# Interface mutations in an antibody Fv against a DUF86 protein

The target was a DUF86 domain-containing protein from an Actinomycetes bacterium.

Target sequence: MDRDRVLAKLDQLRGYLEELRSLVPGSFEGYVRPPVRRACERPLQIVVEAAVDTCALMVAGLRLGLPAEEDDLFSKLADAGVSTADMAERLREMKGLRNLLAHDYPRVDDRIVFETLRSGLGDLEAFMEQVARYPRERASG

Starting Fv, numbered sequentially along each chain: VH: EVQLVESGGGLVQPKGSLKLSCAASGFYIKIRWMNWVRQAPGKGLEWVARIRVKGQGYVTYYADSVKDRFTISRDDSQSMLYLQMNNLKTEDTAMYYCVRRSNRYWGQGTSVTVSS VL: DIQMTQSPASLSASVGETVTITCRASGNIINDLAWFQQKQGKSPQLLVYNANRLADGVPSRFSGSGSGTQYSLKINSLQPEDFGSYYCQHHATTSTTFGGGTKLEIK

This is the structural model for those sequences.
Amino acid sequence: MDRDRVLAKLDQLRGYLEELRSLVPGSFEGYVRPPVRRACERPLQIVVEAAVDTCALMVAGLRLGLPAEEDDLFSKLADAGVSTADMAERLREMKGLRNLLAHDYPRVDDRIVFETLRSGLGDLEAFMEQVARYPRERASG
Amino acid sequence: EVQLVESGGGLVQPKGSLKLSCAASGFYIKIRWMNWVRQAPGKGLEWVARIRVKGQGYVTYYADSVKDRFTISRDDSQSMLYLQMNNLKTEDTAMYYCVRRSNRYWGQGTSVTVSS
Amino acid sequence: DIQMTQSPASLSASVGETVTITCRASGNIINDLAWFQQKQGKSPQLLVYNANRLADGVPSRFSGSGSGTQYSLKINSLQPEDFGSYYCQHHATTSTTFGGGTKLEIK
Repeated sequence: MDRDRVLAKLDQLRGYLEELRSLVPGSFEGYVRPPVRRACERPLQIVVEAAVDTCALMVAGLRLGLPAEEDDLFSKLADAGVSTADMAERLREMKGLRNLLAHDYPRVDDRIVFETLRSGLGDLEAFMEQVARYPRERASG
Repeated sequence: EVQLVESGGGLVQPKGSLKLSCAASGFYIKIRWMNWVRQAPGKGLEWVARIRVKGQGYVTYYADSVKDRFTISRDDSQSMLYLQMNNLKTEDTAMYYCVRRSNRYWGQGTSVTVSS
Repeated sequence: DIQMTQSPASLSASVGETVTITCRASGNIINDLAWFQQKQGKSPQLLVYNANRLADGVPSRFSGSGSGTQYSLKINSLQPEDFGSYYCQHHATTSTTFGGGTKLEIK
């Protein structure tokens, strides 16, 4: 496994997450202001893409096999002990939110989107911590 | 604002069938894994079934105690989760909860009693 | 599948005391463990997730700890409203396992 590539991707993800966090307000009232909601969409896409890329690098580097579908990346890491099974669910939810905003925008409820997004910021931080810890335990698990 | 409301419970005879429903609001069910958990009277919690999302082929998983008798399903457009229970046994008597996995949101439960 | 062994099965304590409930996993679960409280007649409520993270709105007298195969829930300065049952939970990607539960009775 190329540890340096994984660490570089985590650094990118951290930077993108800090940018997204700076845009997400602490209240729903702040979020529904027109420029705020739209301003979060592209940074969310970038953050999700970086998280998926990190998972793909780990799956390839650990030789966990090709995923049957893209969403299986998260489960493969959890099965290998890189991240928790709880984290696999949380990452899938963030990817689902990104897809929801990209494809169903006129039909989405802003309060639901805001609550999902706000909780996901902490989830992504936890994901980075889990991945960063994994190489220390590679030999024995 | 997040709500999970179960329905469809009741009294049923052994070997009978029952279909439970769960109406979800305050979140988008289509992006989440969903579960059923049950609790027999005076007993602990027992996970029953899980269904993944469309992007994962709606793959399902079951506890050994209910495998081949129960079927979990979902209708994402209507924000509904279902549990079809066939060939019911007295040990299936329990409160059944609709649950988002790894989440603090549980429904109120719907009661199923299997007795002659 | 991972088995979860929770102890004690029941516990009596006075208001103001500190109690500890333990949960042992049959294999390393990498802090993928949650604690729930269930008051009689109510649905379970999340207290702790990822072994040591307190859920929103849960009083700071609750805390979770542990790693590997051994985990604990600690309740400092027990209050009358803490009476009820407590469960640990482990998620796997394909299944979920609960501990057997602990009934906490206030003396």

All structures and effects on binding described here came from computational prediction, and none was measured in a laboratory.

## Light-chain CDR3 and heavy-chain CDR1 and CDR2

The first variant, light-chain T93->A in CDR3, was predicted to destabilize the complex, so the starting design remained the baseline. The threonine had hydrogen-bonded to target D79 and packed against target A85. Alanine cannot make that bond, a plausible cause, although the variant could not be placed reliably on the target.

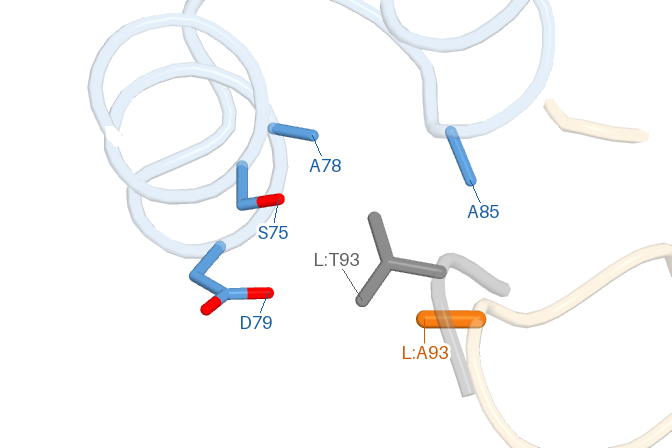
Light-chain T93->A, with the old side chain in gray, the new one in orange, and target S75, A78, D79 and A85 in blue. These views use one predicted model apiece and draw its polar contacts as dashes; the text goes by what most predictions agree on, which may be fewer bonds.

Heavy-chain Y28->M, in CDR1, was also predicted to destabilize the complex and was discarded. The tyrosine had covered target L100, V108 and I112 while hydrogen-bonding to the backbone of target D109. The new binding geometry was uncertain, but methionine lacks both ring and hydroxyl, suggesting that hydrophobicity alone was insufficient.

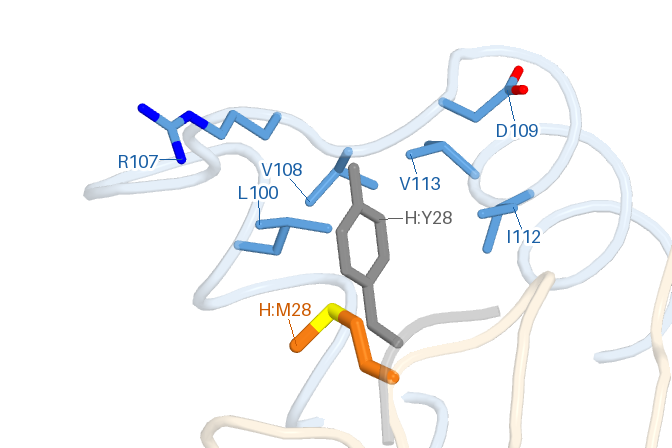
Heavy-chain Y28->M beside target L100, V108, D109 and I112.

In the same loop, heavy-chain W33->S was predicted to stabilize the complex and became the baseline. Tryptophan had packed against target E89, whereas serine hydrogen-bonded to it. A small hydroxyl probably suited the carboxylate better than a bulky ring did. The gain came even though heavy-chain R52 now lay near the like-charged target R92, and light-chain T93 no longer packed against target A85.

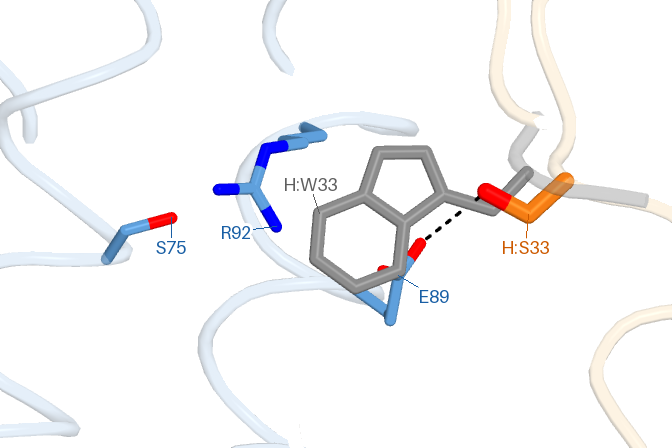
Heavy-chain W33->S with target S75, E89 and R92.

Heavy-chain G55->S, in CDR2, left predicted stability essentially unchanged and was not kept. Glycine had grazed target E69, while serine hydrogen-bonded to target D71. Elsewhere, heavy-chain R101 gained a salt bridge to target D86 but lost its packing against target E93, so the changes may have offset one another.

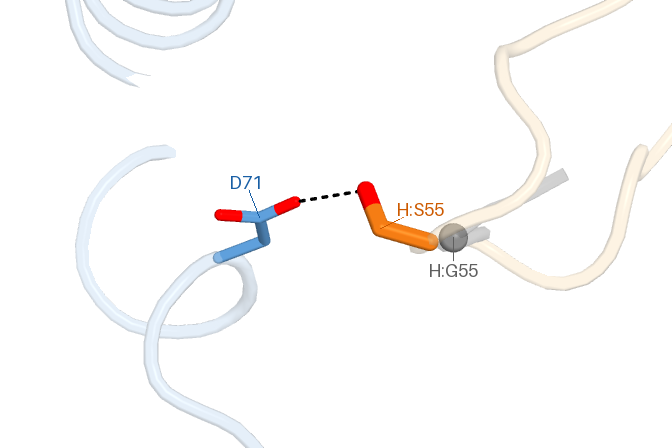
Heavy-chain G55->S next to target D71.

## Heavy-chain CDR3 and light-chain CDR1

Together, heavy-chain R101->S and S102->P in CDR3 were predicted to stabilize the complex, and both were carried forward. The arginine had packed against target E93 and formed a salt bridge with it, but had also lain near the positive target R90. Its replacement only brushed target E89. Proline packed against target R90, where the former serine had held no consistent contact in the baseline. Less repulsion, new packing or a stiffer loop could have outweighed the lost salt bridge, but neither mutation was tested alone.

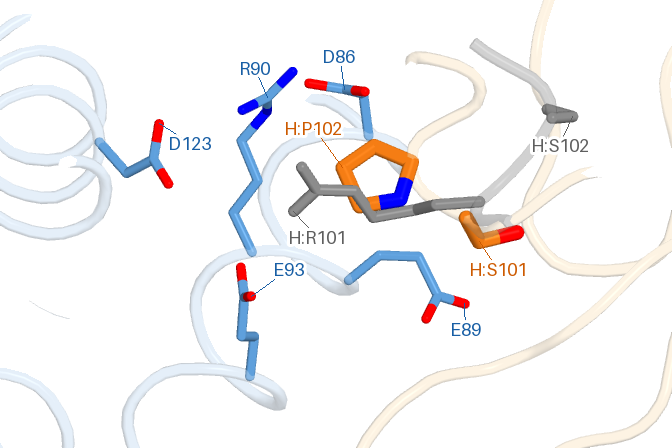
Heavy-chain R101->S and S102->P with target D86, E89, R90 and E93.

Light-chain D32->Y, in CDR1, was predicted to destabilize the complex severely and was dropped. The aspartate had rested against target T84 and hydrogen-bonded to the backbone of target A85. No dependable binding mode emerged for tyrosine. A short carboxylate is well suited to accepting backbone hydrogen bonds near the start of a helix, and a large ring probably could not reproduce that fit.

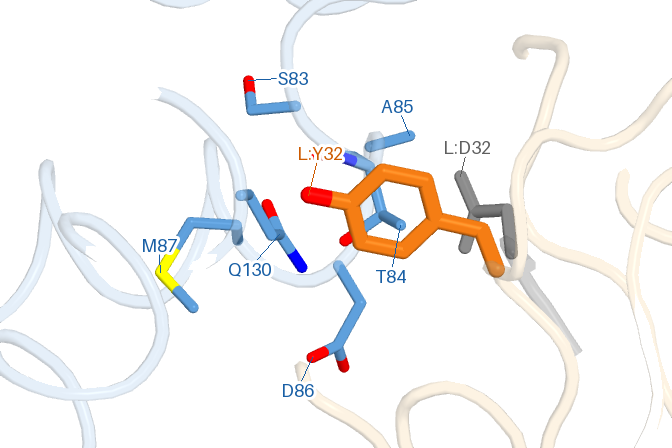
Light-chain D32->Y laid onto the earlier design's pose, with target T84, A85 and D86.

With heavy-chain R104->Y in CDR3, the complex was predicted to be about as stable as before, and the baseline stood. The arginine had made no persistent target contact, whereas tyrosine hydrogen-bonded to target R90. The contacts did not explain why this added bond brought no benefit.

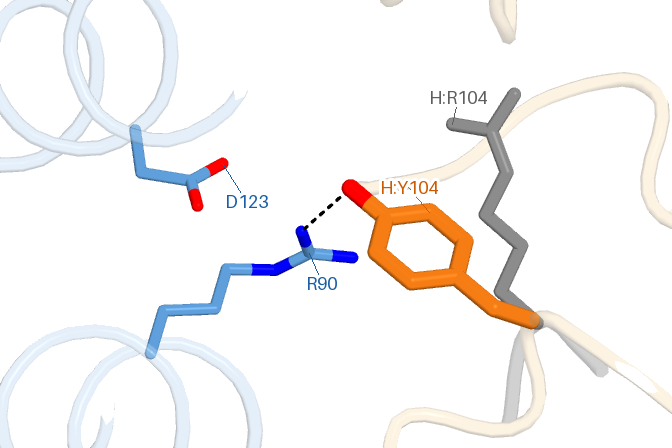
Heavy-chain R104->Y with target R90 and D123.

## The CDR2 loops and light-chain CDR3

A variant combining heavy-chain Q56->Y and light-chain R53->P, one in each CDR2, was predicted to destabilize the complex greatly and was set aside. The glutamine had packed against target R92, while the arginine had packed against target A126 and formed a salt bridge with target E129. The new contacts could not be assigned with confidence. Proline removes the charge and restricts the backbone, and tyrosine adds bulk, so either could have been responsible.

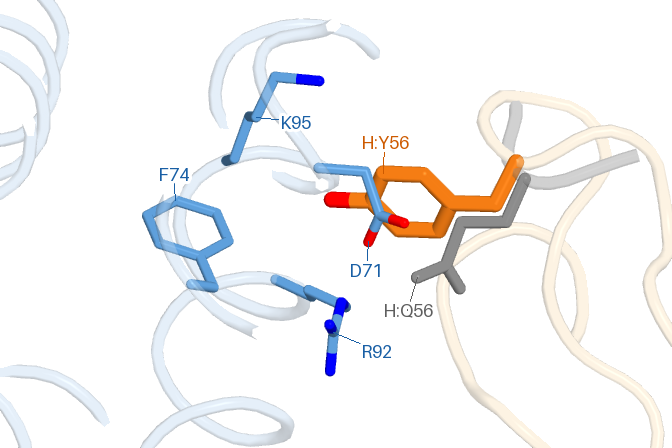
Heavy-chain Q56->Y among target D71, F74, R92 and K95.

Light-chain T93->N and T94->Y, adjacent in CDR3, were predicted to stabilize the complex and entered the baseline. Asparagine preserved the hydrogen bond to target D79, packed against target S75 and hydrogen-bonded to its backbone. Tyrosine replaced a threonine with no lasting contact, and both packed against and hydrogen-bonded to target D79. Heavy-chain Q56 also gained a hydrogen bond to target R92. This richer polar network probably accounted for the pair's advantage.

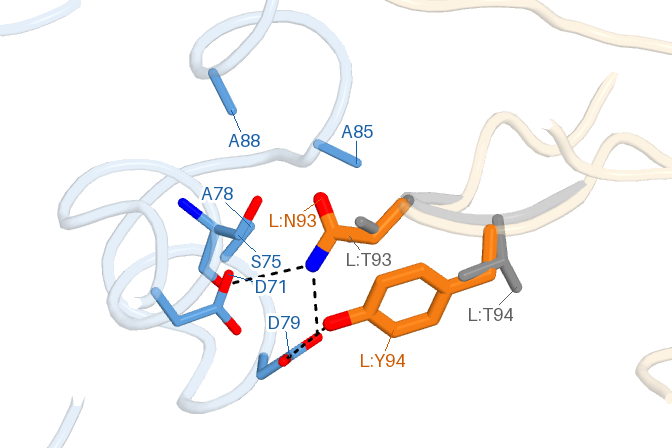
Light-chain T93->N and T94->Y with target S75, A78, D79 and A85.

## Heavy-chain CDR1 and other sites on both chains

Heavy-chain K30->L in CDR1 and R52->L in CDR2 were jointly predicted to destabilize the complex sharply, and neither was retained. The lysine had formed a salt bridge with target D104, whereas the arginine had sat near the like-charged target R92. The variant's placement was unreliable. Losing the salt bridge may have cost more than any relief of repulsion returned, or the arginine may have supported its own loop.

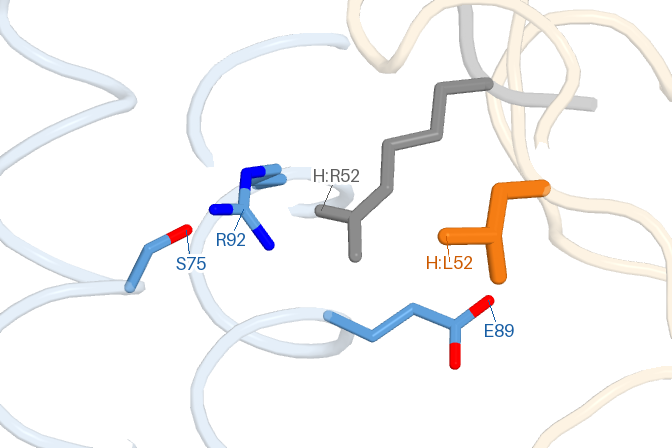
Heavy-chain R52->L with target S75, E89 and R92.

Pairing heavy-chain R32->H in CDR1 with light-chain T96->S in CDR3 was predicted to stabilize the complex, giving a new baseline. Histidine kept the arginine's packing against target E93 but lost its salt bridge. Neither residue at light-chain position 96 engaged the target consistently. The contacts therefore left the improvement unexplained, and neither mutation could be credited alone.

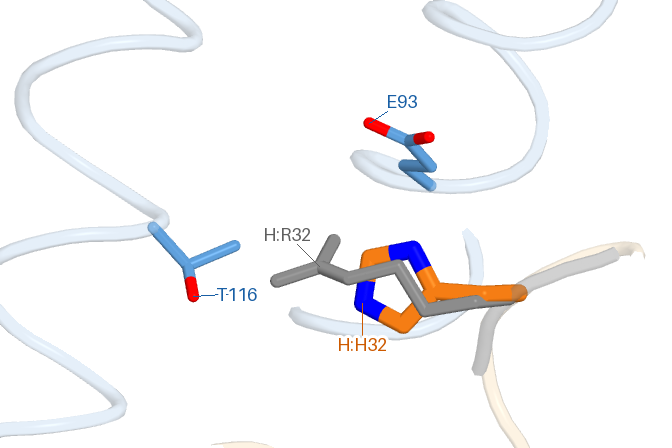
Heavy-chain R32->H with target E93 and T116.

The next variant, light-chain N50->D in CDR2 with N93->H in CDR3, was predicted to destabilize the complex and was not adopted. Light-chain N50 had packed against and hydrogen-bonded to target T84 and D86. Aspartate kept the contacts with target T84 and bonded to target Q130, but set a negative charge beside target D86. Histidine gave up the bonds to target S75 and D79, only skimming target D79 and A85. Packing was also lost between light-chain Y94 and target D79, and between heavy-chain S101 and target E89. Both repulsion and the thinner polar network were plausible causes.

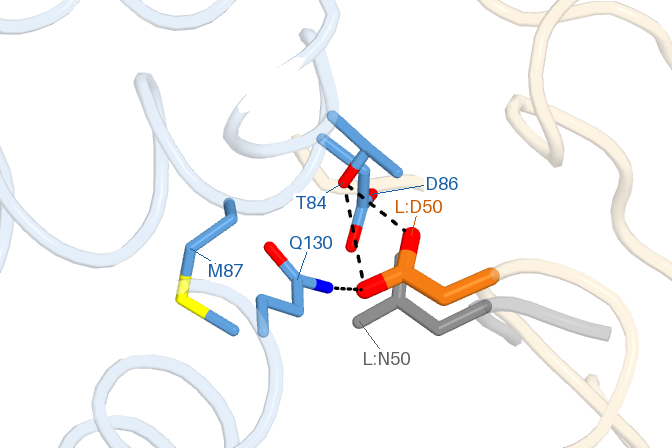
Light-chain N50->D with target T84, D86, M87 and Q130.

Heavy-chain I31->R in CDR1, combined with the light-chain framework mutation Y49->R, was predicted to destabilize the complex strongly, leaving the baseline in place. Isoleucine had lain against target G96, and tyrosine against target R90. No trustworthy arrangement was obtained for the variant. One arginine may have been poorly accommodated near target L97 and L100, and the other may have been repelled by target R90.

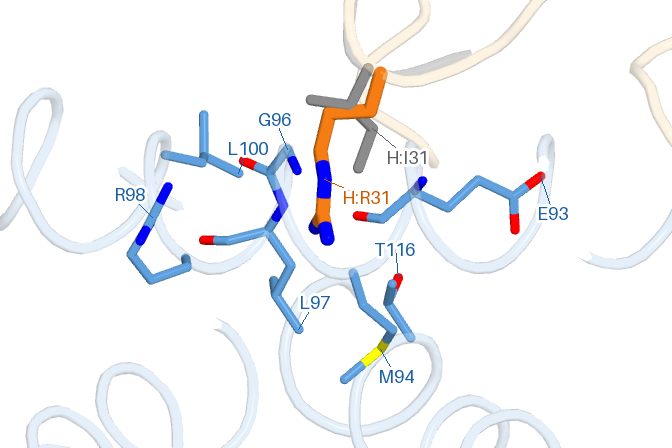
Heavy-chain I31->R laid onto the earlier design's pose, with target E93, G96, L97 and L100.

Heavy-chain G57->S, in CDR2, made no appreciable difference to predicted stability and was not carried forward. Serine packed against target E70, where glycine had lacked a regular partner. Heavy-chain Q56 gained packing against target D72, but heavy-chain P102 lost its packing against target D86, perhaps an even exchange.

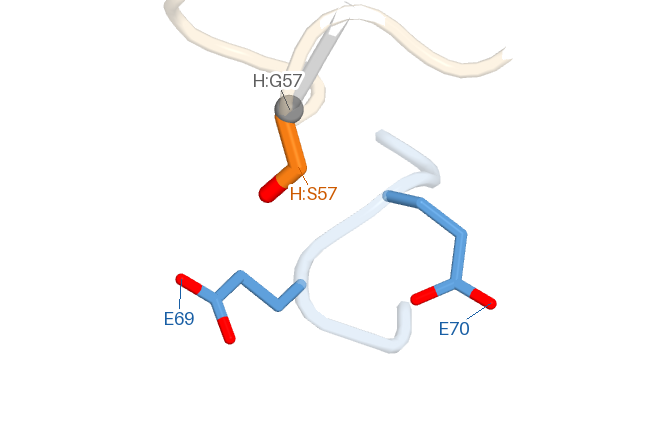
Heavy-chain G57->S beside target E69 and E70.

## The interface as a whole

The best design carried heavy-chain R32->H, W33->S, R101->S and S102->P with light-chain T93->N, T94->Y and T96->S. Together these were predicted to stabilize the complex greatly relative to the start, and the interface was modelled with confidence.

Final Fv: VH: EVQLVESGGGLVQPKGSLKLSCAASGFYIKIHSMNWVRQAPGKGLEWVARIRVKGQGYVTYYADSVKDRFTISRDDSQSMLYLQMNNLKTEDTAMYYCVRSPNRYWGQGTSVTVSS VL: DIQMTQSPASLSASVGETVTITCRASGNIINDLAWFQQKQGKSPQLLVYNANRLADGVPSRFSGSGSGTQYSLKINSLQPEDFGSYYCQHHANYSSTFGGGTKLEIK

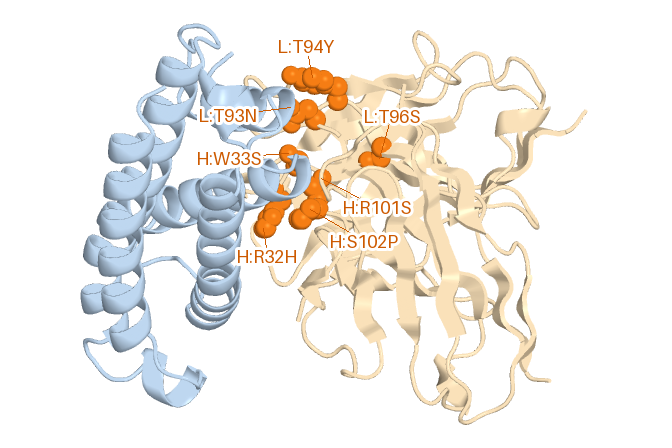
The whole final complex, with the target in pale blue, the binder in pale orange and side chains that differ from the start as orange spheres.

The predictions favored three features supported by single mutations: a tyrosine at heavy-chain 28 over target L100, V108 and I112, a small hydrogen-bond donor at heavy-chain 33 facing target E89, and a compact acceptor at light-chain 32 against the backbone of target A85 and D86.

Paired mutations gave less direct evidence. They favored hydrogen-bonding side chains at light-chain 93 and 94 around target S75 and D79, uncharged serine and proline at heavy-chain 101 and 102 near target E89 and R90, and heavy-chain H32 together with light-chain S96. They also supported keeping heavy-chain K30 opposite target D104, heavy-chain I31 against target G96, light-chain Y49 against target R90, and the neutral light-chain N50 beside target D86.

The predictions argued against bulk at light-chain 32, loss of the bond to target D79, and joint replacement of heavy-chain Q56 and light-chain R53 by tyrosine and proline. More tentatively, they disfavored new like charges near target D86 or R90. Extra contacts from heavy-chain 55, 57 or 104 brought no clear predicted gain.